The target is a resolvase-like protein from Actinomycetes.

Target sequence: MPPVTCDPRSPRDTHPRTRCSIRVGLYQRWPTLRESDHLQTYVASQPGWHIALRSSDYASGGTLKRPGLQRILAAARSGDIDVLVVNHLYSLSRRTQHLAFVLSELTSRGVRVVSAADPALDTETAHGLFLVRVVTAVAEIEQTGAVADRRDRRRHEQLSGDESPLAG

Starting binder sequence: DSFSLRIVRVLAMLFRALARGVKASELEDIDEKLEEVFKNINEEGLERIIELVREYIEVFGVDEENGRRYIERLRRIYRRVKQ

Co-folded model of the target and the binder:
């Protein structure tokens, strides 16, 4: 049985909500052995942290319908993890609107989000939490600029090579 | 990477520089990235970004003069891109 305390010699019945026993979820999209080793090493370097859930997907970051991501969100809703670690925030989603949703779901349940590749992105800090505000605001710019979004969307479609003769 | 994620990434760089007290005159590495962002947003988008900068200055108490110079630089870059 792994220790659930911040001091491995503390009584095993110590509750995991202390700094001694922090339940970490790891989420990866298109995981590699190198990235997995890096994340495991990162978690091992944090006092009192232990991996309680590893979850991953082999899927595009363009959808929220990823079983591994949904497992993380379910764990957050159930109070089963205290911290989510990802390598980069865009592992959670390639779409800002989805990223804003996921971050909001995690933070509203008290789940700290940390990027191992950029530890300044840590929602326990005021700075990291402000970055969640930034993600949300950018998602709103994308949605509420309907006139600009229509022009930007058509411009992006042309650049992406949607050149079907039927589309014009 | 979607365009909006690129915006998030550039703003994260901007706020990190602001937090470190980097002078607005020393932001050359960020300017080209801001130009790409600003080519694809309208004035409402710019003003929302500026609101974020103002909020950051108030909440974190960064050097207000440098913060104002950041805002002035953002507006100048936007005007240059939209000419």
């Amino acid at each position: 049985m792994p220790p659930v305390t911040c001091d491995p010699r503390s009584p095993r019945d110590t509750h995991p909500r202390t700094r001694c026993s922090i339940r970490v979820g790891l989420y990866q999209r298109w995981p590699t052995l190198r990235e997995s080793d890096h994340l495991q090493t990162y978690v091992a370097s944090q006092p009192g942290w232990h991996i309680a859930l590893r979850s991953s997907d082999y899927a595009s970051g363009g959808t929220l319908k990823r079983p591994g991501l949904q497992r993380i969100l379910a764990a957050a809703r159930s109070g089963d993890i205290d911290v989510l670690v990802v390598n980069h925030l865009y592992s959670l989603s390639r779409r800002t609107q989805h990223l804003a949703f996921v971050l909001s779901e995690l933070t509203s349940r008290g789940v700290r989000v940390v990027s191992a590749a950029d530890p300044a992105l840590d929602t326990e800090t005021a700075h990291g939490l402000f970055l969640v505000r930034v993600v949300t605001a950018v998602a709103e710019i994308e949605q509420t600029g309907a006139v600009a979004d229509r022009r930007d969307r058509r411009r992006h479609e042309q650049l992406s090579g949607d050149e079907s003769p039927l589309a014009g | 990477d979607s365009f909006s994620l690129r915006i998030v990434r550039v703003l994260a760089m901007l706020f990190r520089a602001l937090a470190r007290g980097v002078k607005a005159s020393e932001l050359e590495d960020i300017d080209e990235k801001l130009e790409e962002v600003f080519k694809n947003i309208n004035e409402e988008g710019l003003e929302r970004i500026i609101e974020l900068v103002r909020e950051y200055i108030e909440v974190f108490g960064v050097d207000e003069e440098n913060g104002r110079r950041y805002i002035e630089r953002l507006r100048r870059i936007y005007r240059r891109v939209k000419q």

All structures and outcomes below are computed rather than measured, so they are plausible but unconfirmed.

## Design 1: Glu55 to Asp

Glu55, in the binder's third helix, lies against target Phe130 and Arg133 and forms a salt bridge with the arginine. With Asp in its place, predicted binding is unchanged. The shorter side chain loses Phe130 but keeps the salt bridge, which suggests that charge matters more here than length. The starting binder remains the best design so far.

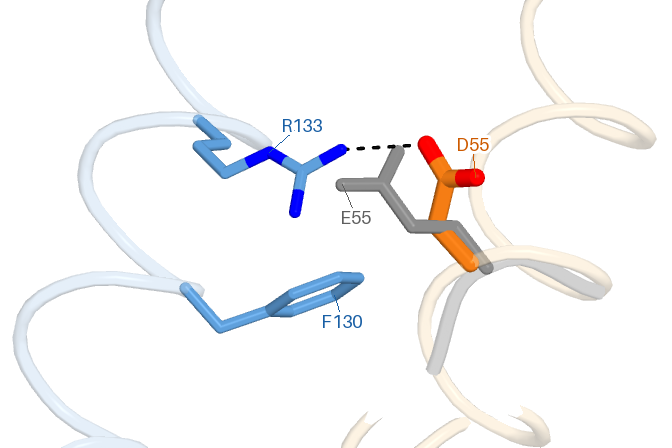
Binder Glu55 to Asp beside target Phe130 and Arg133, with the old side chain gray, the new one orange and target residues blue. The close-ups each come from a single predicted structure, whose polar contacts are dashed; the text follows the consensus of the predictions, so the two can differ.

## Design 2: Phe60 to Val

Further along that helix, binder Phe60 rests on target Ala126, His127 and Phe130. Substituting Val is predicted to weaken binding. Val makes no lasting contact with the target, probably because it is too short to reach the patch that the ring covers. Phe60 stays.

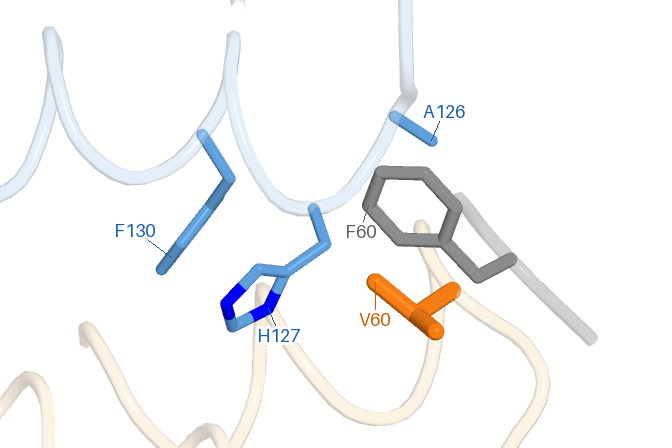
Phe60 to Val, with target Ala126, His127 and Phe130.

## Design 3: Ser4 to Gly and Phe15 to Leu

Both positions are in the binder's first helix. Ser4 touches target Thr96 and hydrogen-bonds to it and to Glu142, while Phe15 lies on target Phe130 and Val134. The modelled interface improves.

Gly4 bonds to Glu142 through its backbone, and Leu15 keeps only Phe130. Elsewhere, binder Asn42 gains packing and a backbone hydrogen bond with target Gly145, and binder Ile49 meets target Ile141. Smaller side chains may let the binder settle differently, though neither substitution can be credited alone. Both are carried forward in the new best design so far.

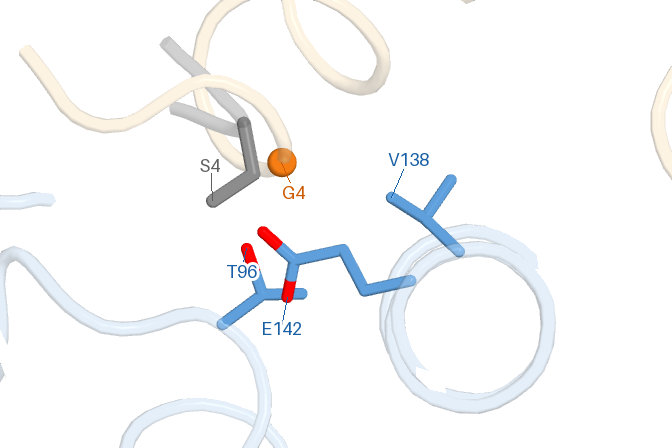
Ser4 to Gly, with target Thr96, Val138 and Glu142.

## Design 4: Val59 to Gln

Val59, in the binder's third helix, has no consistent contact with the target. When it becomes Gln, predicted binding is improved. The longer, polar side chain hydrogen-bonds to target Arg133, and binder Arg48 gains contact with target Ala137. An amide oxygen suits arginine's hydrogen-bond donors, so the new bond plausibly contributes. Gln59 joins Gly4 and Leu15 in the best design so far.

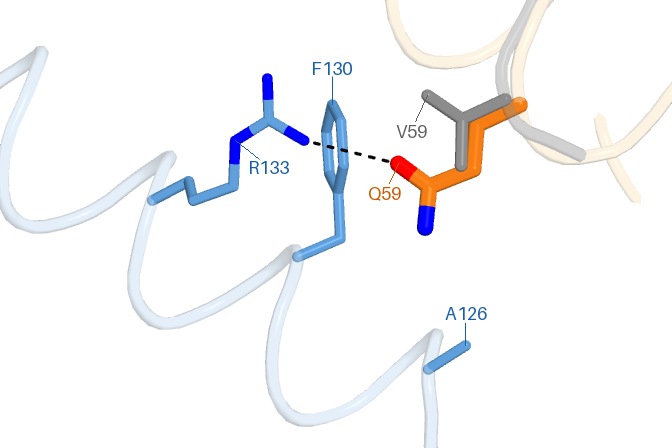
Val59 to Gln, with target Ala126, Phe130 and Arg133.

## Design 5: Leu5 to Val and Ile41 to Val

Leu5, in the binder's first helix, leans on target Arg94 and makes a backbone hydrogen bond to Thr96. Binder Ile41, in a loop, only grazes target Ile141 and Val147. The pair is predicted to weaken binding and is dropped.

Val5 touches target Tyr90 instead, losing both earlier contacts, while Val41 stays peripheral. Binder Arg48 leaves target Ala137, and binder Asn40 gains a backbone bond to target Ala148. The rearrangement at position 5 is the likelier cause, although this design does not isolate it.

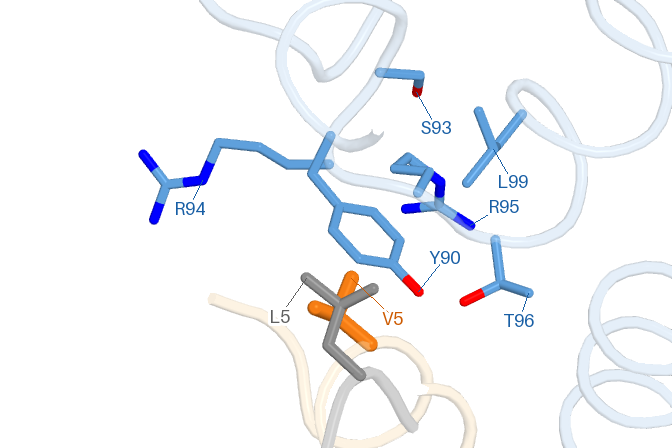
Leu5 to Val, with target Tyr90, Ser93, Arg94, Arg95, Thr96 and Leu99.

## Design 6: Leu14 to Ile and Asn40 to Gly

Binder Leu14, in the first helix, makes no regular target contact, and Asn40, in the second, brushes target Ala146 and Val147. The modelled interface is about as good as before. Ile14 also stays clear of the target. Gly40 forms a backbone hydrogen bond with target Ala148, while binder Arg48 loses target Ala137. These shifts may cancel or simply matter little, and neither substitution is kept.

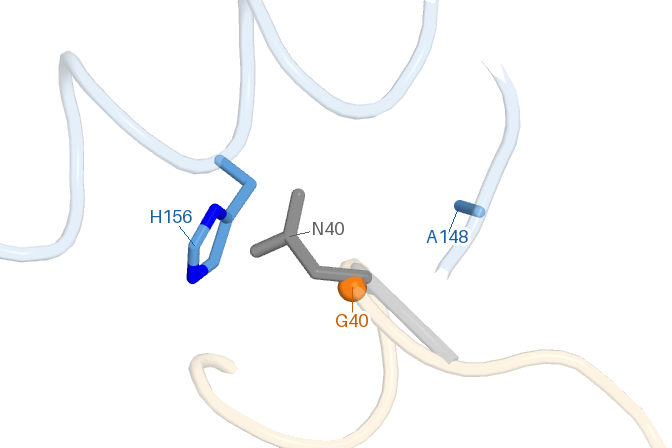
Asn40 to Gly, with the old binder laid onto the new pose and target Ala148 and His156 drawn.

## Design 7: Asn40 to Gly and Asn66 to Leu

Binder Asn40 again starts in faint contact with target Ala146 and Val147, and Asn66, in the fourth helix, has no steady partner on the target. Predicted binding is unchanged. Leu66 finds no partner either, and Gly40 merely skims target Val147 and Ala148. The backbone bond of Design 6 does not recur, so it seems an unreliable feature. Both asparagines stay.

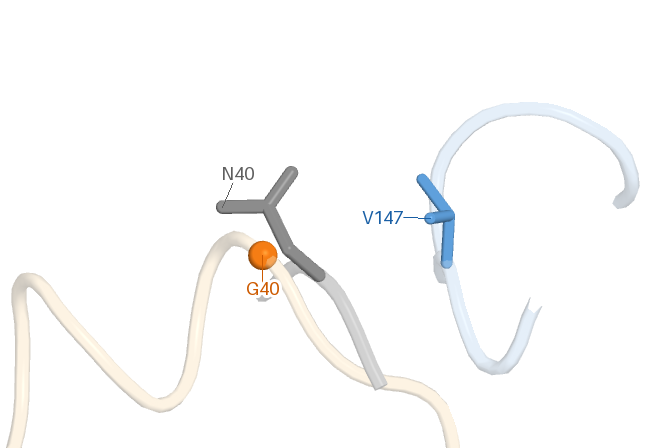
Asn40 to Gly, with target Val147.

## Design 8: Asp1 to Pro and Arg48 to Gln

Asp1, at the binder's N-terminus, has no stable target contact. Arg48, in the third helix, packs against target Ala137 and Ile141 and forms a salt bridge with Glu140. Together the substitutions leave predicted binding about the same, and they are not retained.

Pro1 remains free, and Gln48 keeps only Ile141. Binder Leu52 gains contact with target Arg133, while binder Gln59 loses its bond to that residue. The Glu140 salt bridge appears dispensable, perhaps because water competes for such charges.

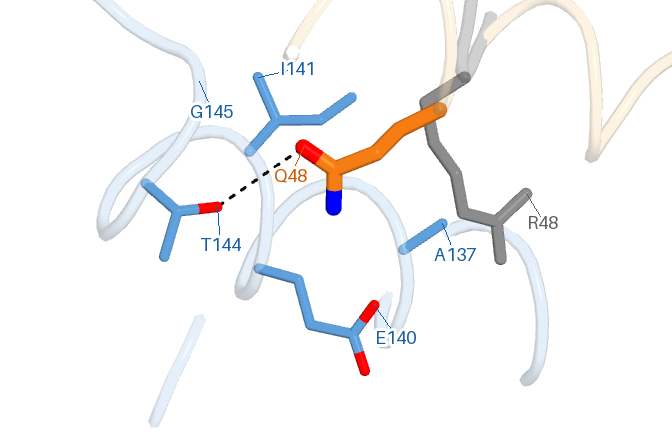
Arg48 to Gln, with target Ala137, Glu140, Ile141, Thr144 and Gly145.

## Design 9: Ile41 to Val and Arg48 to Gln

This design pairs binder Ile41, lightly touching target Ile141 and Val147, with Arg48, which contacts target Ala137, Glu140 and Ile141. No clear change in predicted binding follows. Val41 makes only glancing contacts, and Gln48 again keeps just Ile141. As before, binder Leu52 picks up target Arg133 and binder Gln59 lets go of it. The repetition suggests that position 48 needs no positive charge, and that the Gln59 bond can be offset. The best design so far stands.

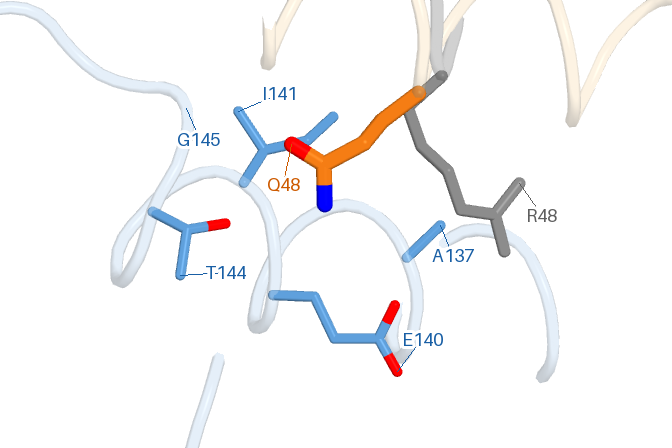
Arg48 to Gln, with target Ala137, Glu140, Ile141, Thr144 and Gly145.

## Design 10: Leu5 to Trp and Leu52 to Ile

Binder Leu5 contacts target Arg94 and Thr96, and Leu52, in the third helix, sits on target Phe130, Val134 and Ala137. The modelled interface deteriorates, so both leucines stay.

Trp5 spreads over target Leu89, Tyr90, Arg94, Thr96 and Leu99 and bonds to the Arg94 backbone, but the backbone bond to Thr96 is gone. Ile52, which branches closer to the main chain, loses Val134. Either loss could be responsible, and the broader coverage by Trp evidently does not make up the difference.

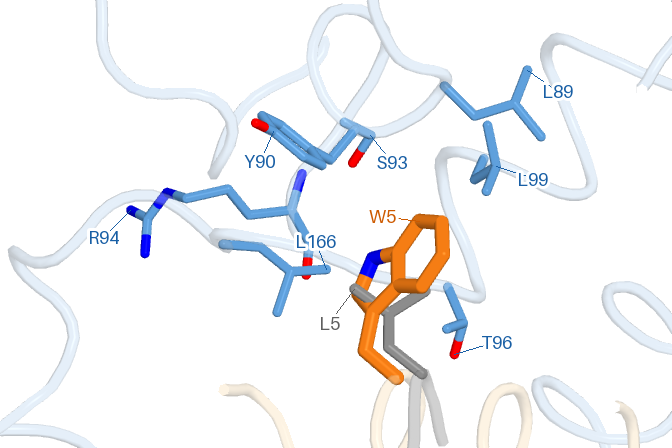
Leu5 to Trp, with target Leu89, Tyr90, Ser93, Arg94, Thr96, Leu99 and Leu166.

## Design 11: Phe60 to Trp

Binder Phe60 covers target Ala126, His127 and Phe130. With Trp there, predicted binding is reduced. The larger ring touches the same residues, and binder Gln59 loses its bond to target Arg133. Designs 8 and 9 tolerate that loss, so the contacts do not fully explain the result. Since Val also fares worse, the site may suit a ring of Phe's size, and Phe is retained.

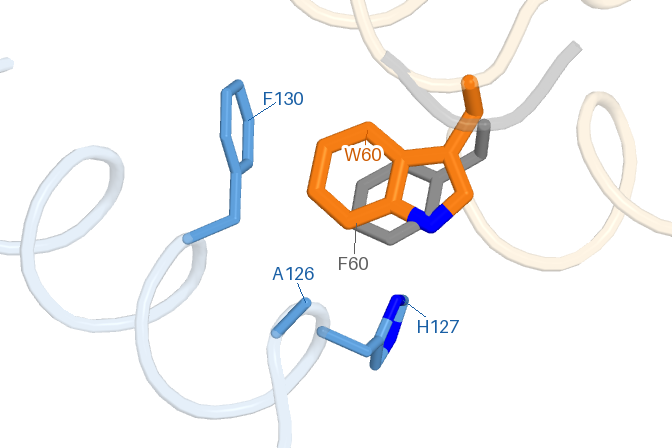
Phe60 to Trp, with target Ala126, His127 and Phe130.

## Design 12: Leu15 to Val and Lys39 to Gln

Binder Leu15 presses on target Phe130, whereas Lys39, in the second helix, has no lasting target contact. This combination is predicted to weaken binding and is set aside.

Val15 hardly reaches Phe130, and Gln39 makes no contact. Binder Glu55 also loses target Phe130 and binder Ile49 loses target Ile141, although binder Asn40 gains a backbone bond to target Ala148. Looser packing around Phe130 is a plausible cause.

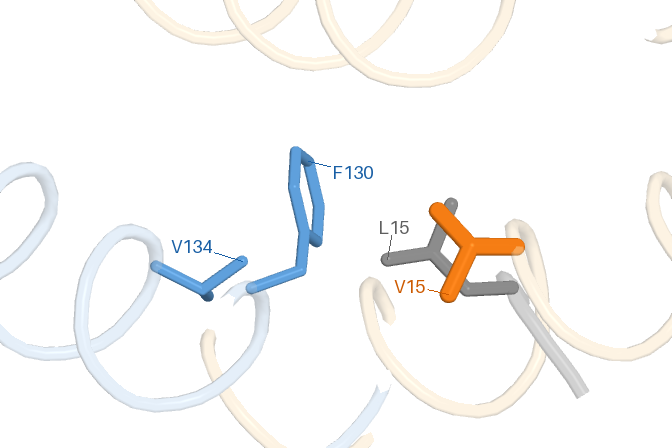
Leu15 to Val, with target Phe130 and Val134.

## Design 13: Ile41 to Val

Binder Ile41, at the fringe of target Ile141 and Val147, is now substituted alone. Predicted binding is unchanged, and Ile41 stays. Val41 has no consistent target contact, so this loop side chain seems to contribute little. That strengthens the case that Leu5 to Val causes the decline in Design 5.

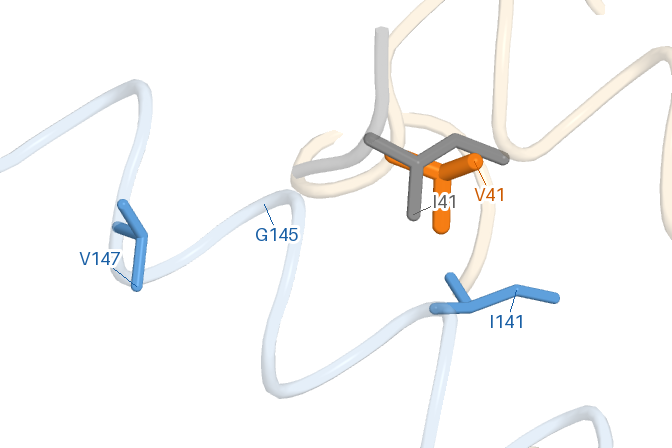
Ile41 to Val, with target Ile141, Gly145 and Val147.

## Design 14: Leu5 to Met and Glu55 to Asp

Binder Leu5 lies on target Arg94 with its backbone bonded to Thr96, and binder Glu55 touches target Phe130 and pairs with Arg133. The modelled interface neither improves nor deteriorates, and the pair is not adopted.

Asp55 keeps both contacts. Met5 trades Arg94 for target Leu99 but preserves the Thr96 bond, which Val and Trp both lose. A flexible side chain of about Leu's size may be what keeps this backbone in position.

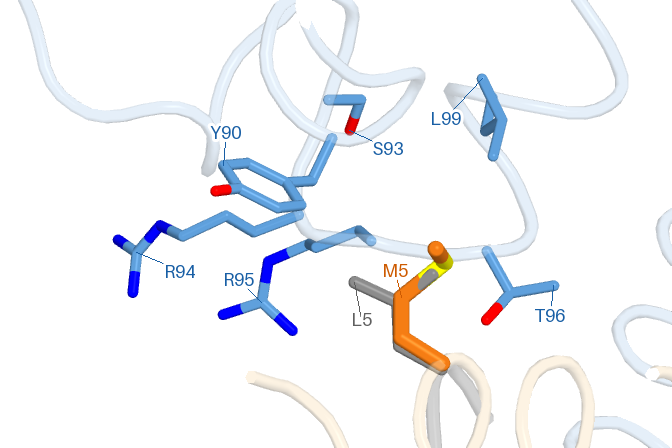
Leu5 to Met, with target Tyr90, Ser93, Arg94, Arg95, Thr96 and Leu99.

## Design 15: Ser2 to Gln

Ser2, in the binder's N-terminal loop, hydrogen-bonds to the backbone of target Arg94. Substituting Gln has no clear effect on predicted binding. Gln2 loses the bond and only brushes Arg94, which suggests that this bond near the chain end is worth little. Ser2 is kept.

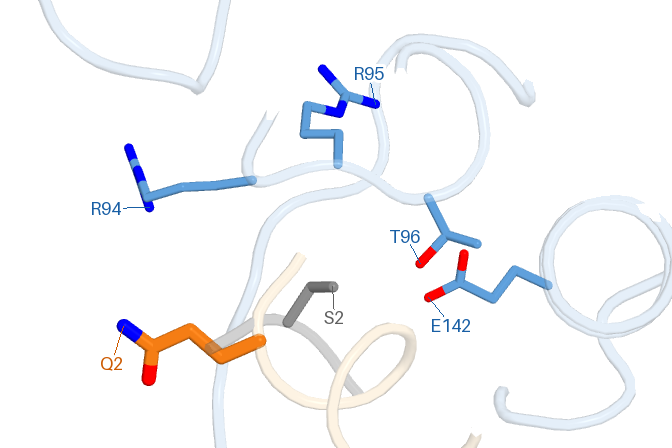
Ser2 to Gln, with target Arg94, Arg95, Thr96 and Glu142.

## Design 16: Asp1 to Pro

Binder Asp1 has no regular partner on the target. With Pro as the sole substitution, predicted binding is unchanged. Pro1 makes no steady contact either, which probably explains why removing the side-chain charge goes unnoticed. Asp1 remains.

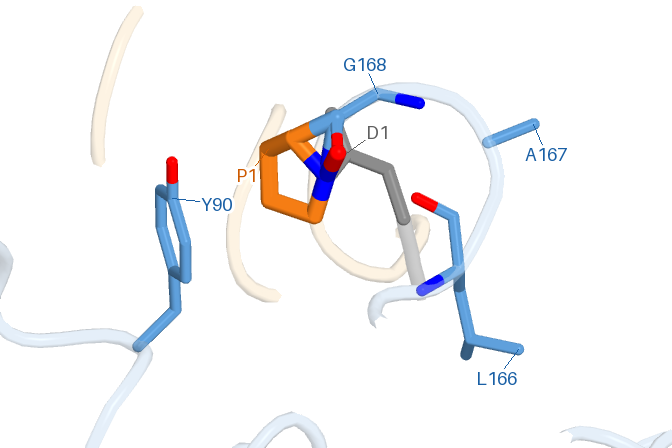
Asp1 to Pro, with target Tyr90, Leu166, Ala167 and Gly168.

## Design 17: Leu15 to Val and Lys82 to Leu

Binder Leu15 rests against target Phe130, and Lys82, in the fourth helix, makes no stable target contact. Predicted binding is reduced, and neither substitution is kept. Leu82 stays off the target, Val15 scarcely meets Phe130, and binder Glu55 again loses that ring. Val15 now accompanies a decline with two different partners, so it is probably too short for this site.

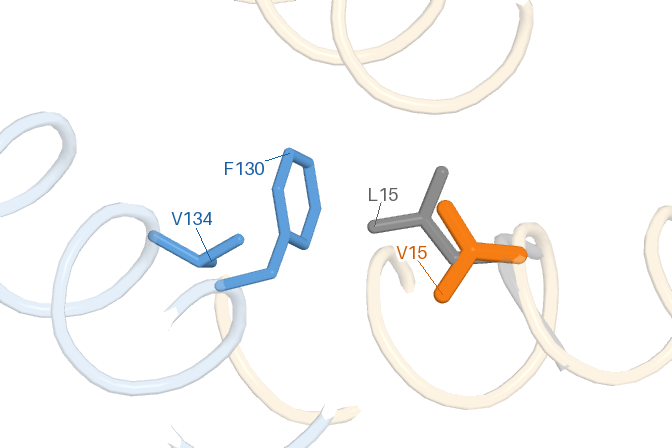
Leu15 to Val, with target Phe130 and Val134.

## The overall best design

Design 4, carrying Ser4 to Gly, Phe15 to Leu and Val59 to Gln, is the best overall. Its predicted binding is far better than the starting binder's, and its interface is modelled with confidence.

Final binder sequence: DSFGLRIVRVLAMLLRALARGVKASELEDIDEKLEEVFKNINEEGLERIIELVREYIEQFGVDEENGRRYIERLRRIYRRVKQ

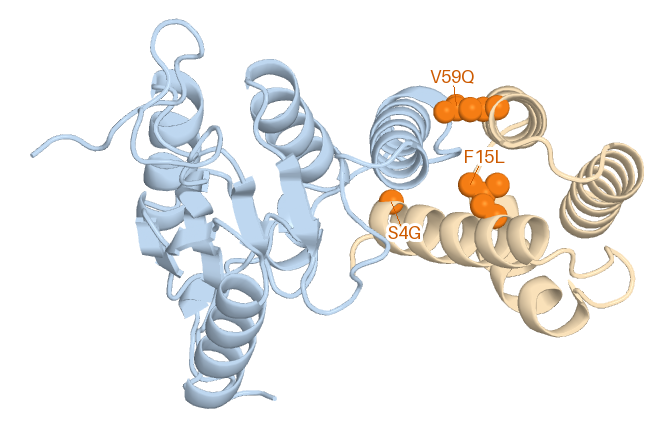
The final complex, with the target pale blue, the binder pale orange and side chains that differ from the start as orange spheres.

## What this target wants

The predictions favor a binder whose first and third helices cover the target's hydrophobic helical face from Phe130 to Ile141. Binder Leu15, Leu52, Tyr56 and Phe60 surround target Phe130, with Tyr56 also hydrogen-bonding to target His127. Binder Ile7, Val8 and Leu11 cover target Val134, Val135 and Val138, and binder Ile49 meets target Ile141. Positions 7, 8, 11, 49 and 56 are never varied, so their roles are inferred from contacts alone.

On the binder, the predictions favor Phe at 60, Gly at 4 together with Leu at 15, and Leu or Met at 5 with the backbone bond to target Thr96 intact. Facing target Arg133, they favor Gln at 59 and accept either Glu or Asp at 55. Position 48 takes Arg or Gln, and the substitutions tried at 1, 2, 40 and 41 seem to matter little.

The predictions argue against Val at binder positions 5, 15 and 60, Trp at 60, and Trp at 5 combined with Ile at 52. At these hydrophobic sites they favor a side chain that fits, neither falling short of the target nor simply adding bulk.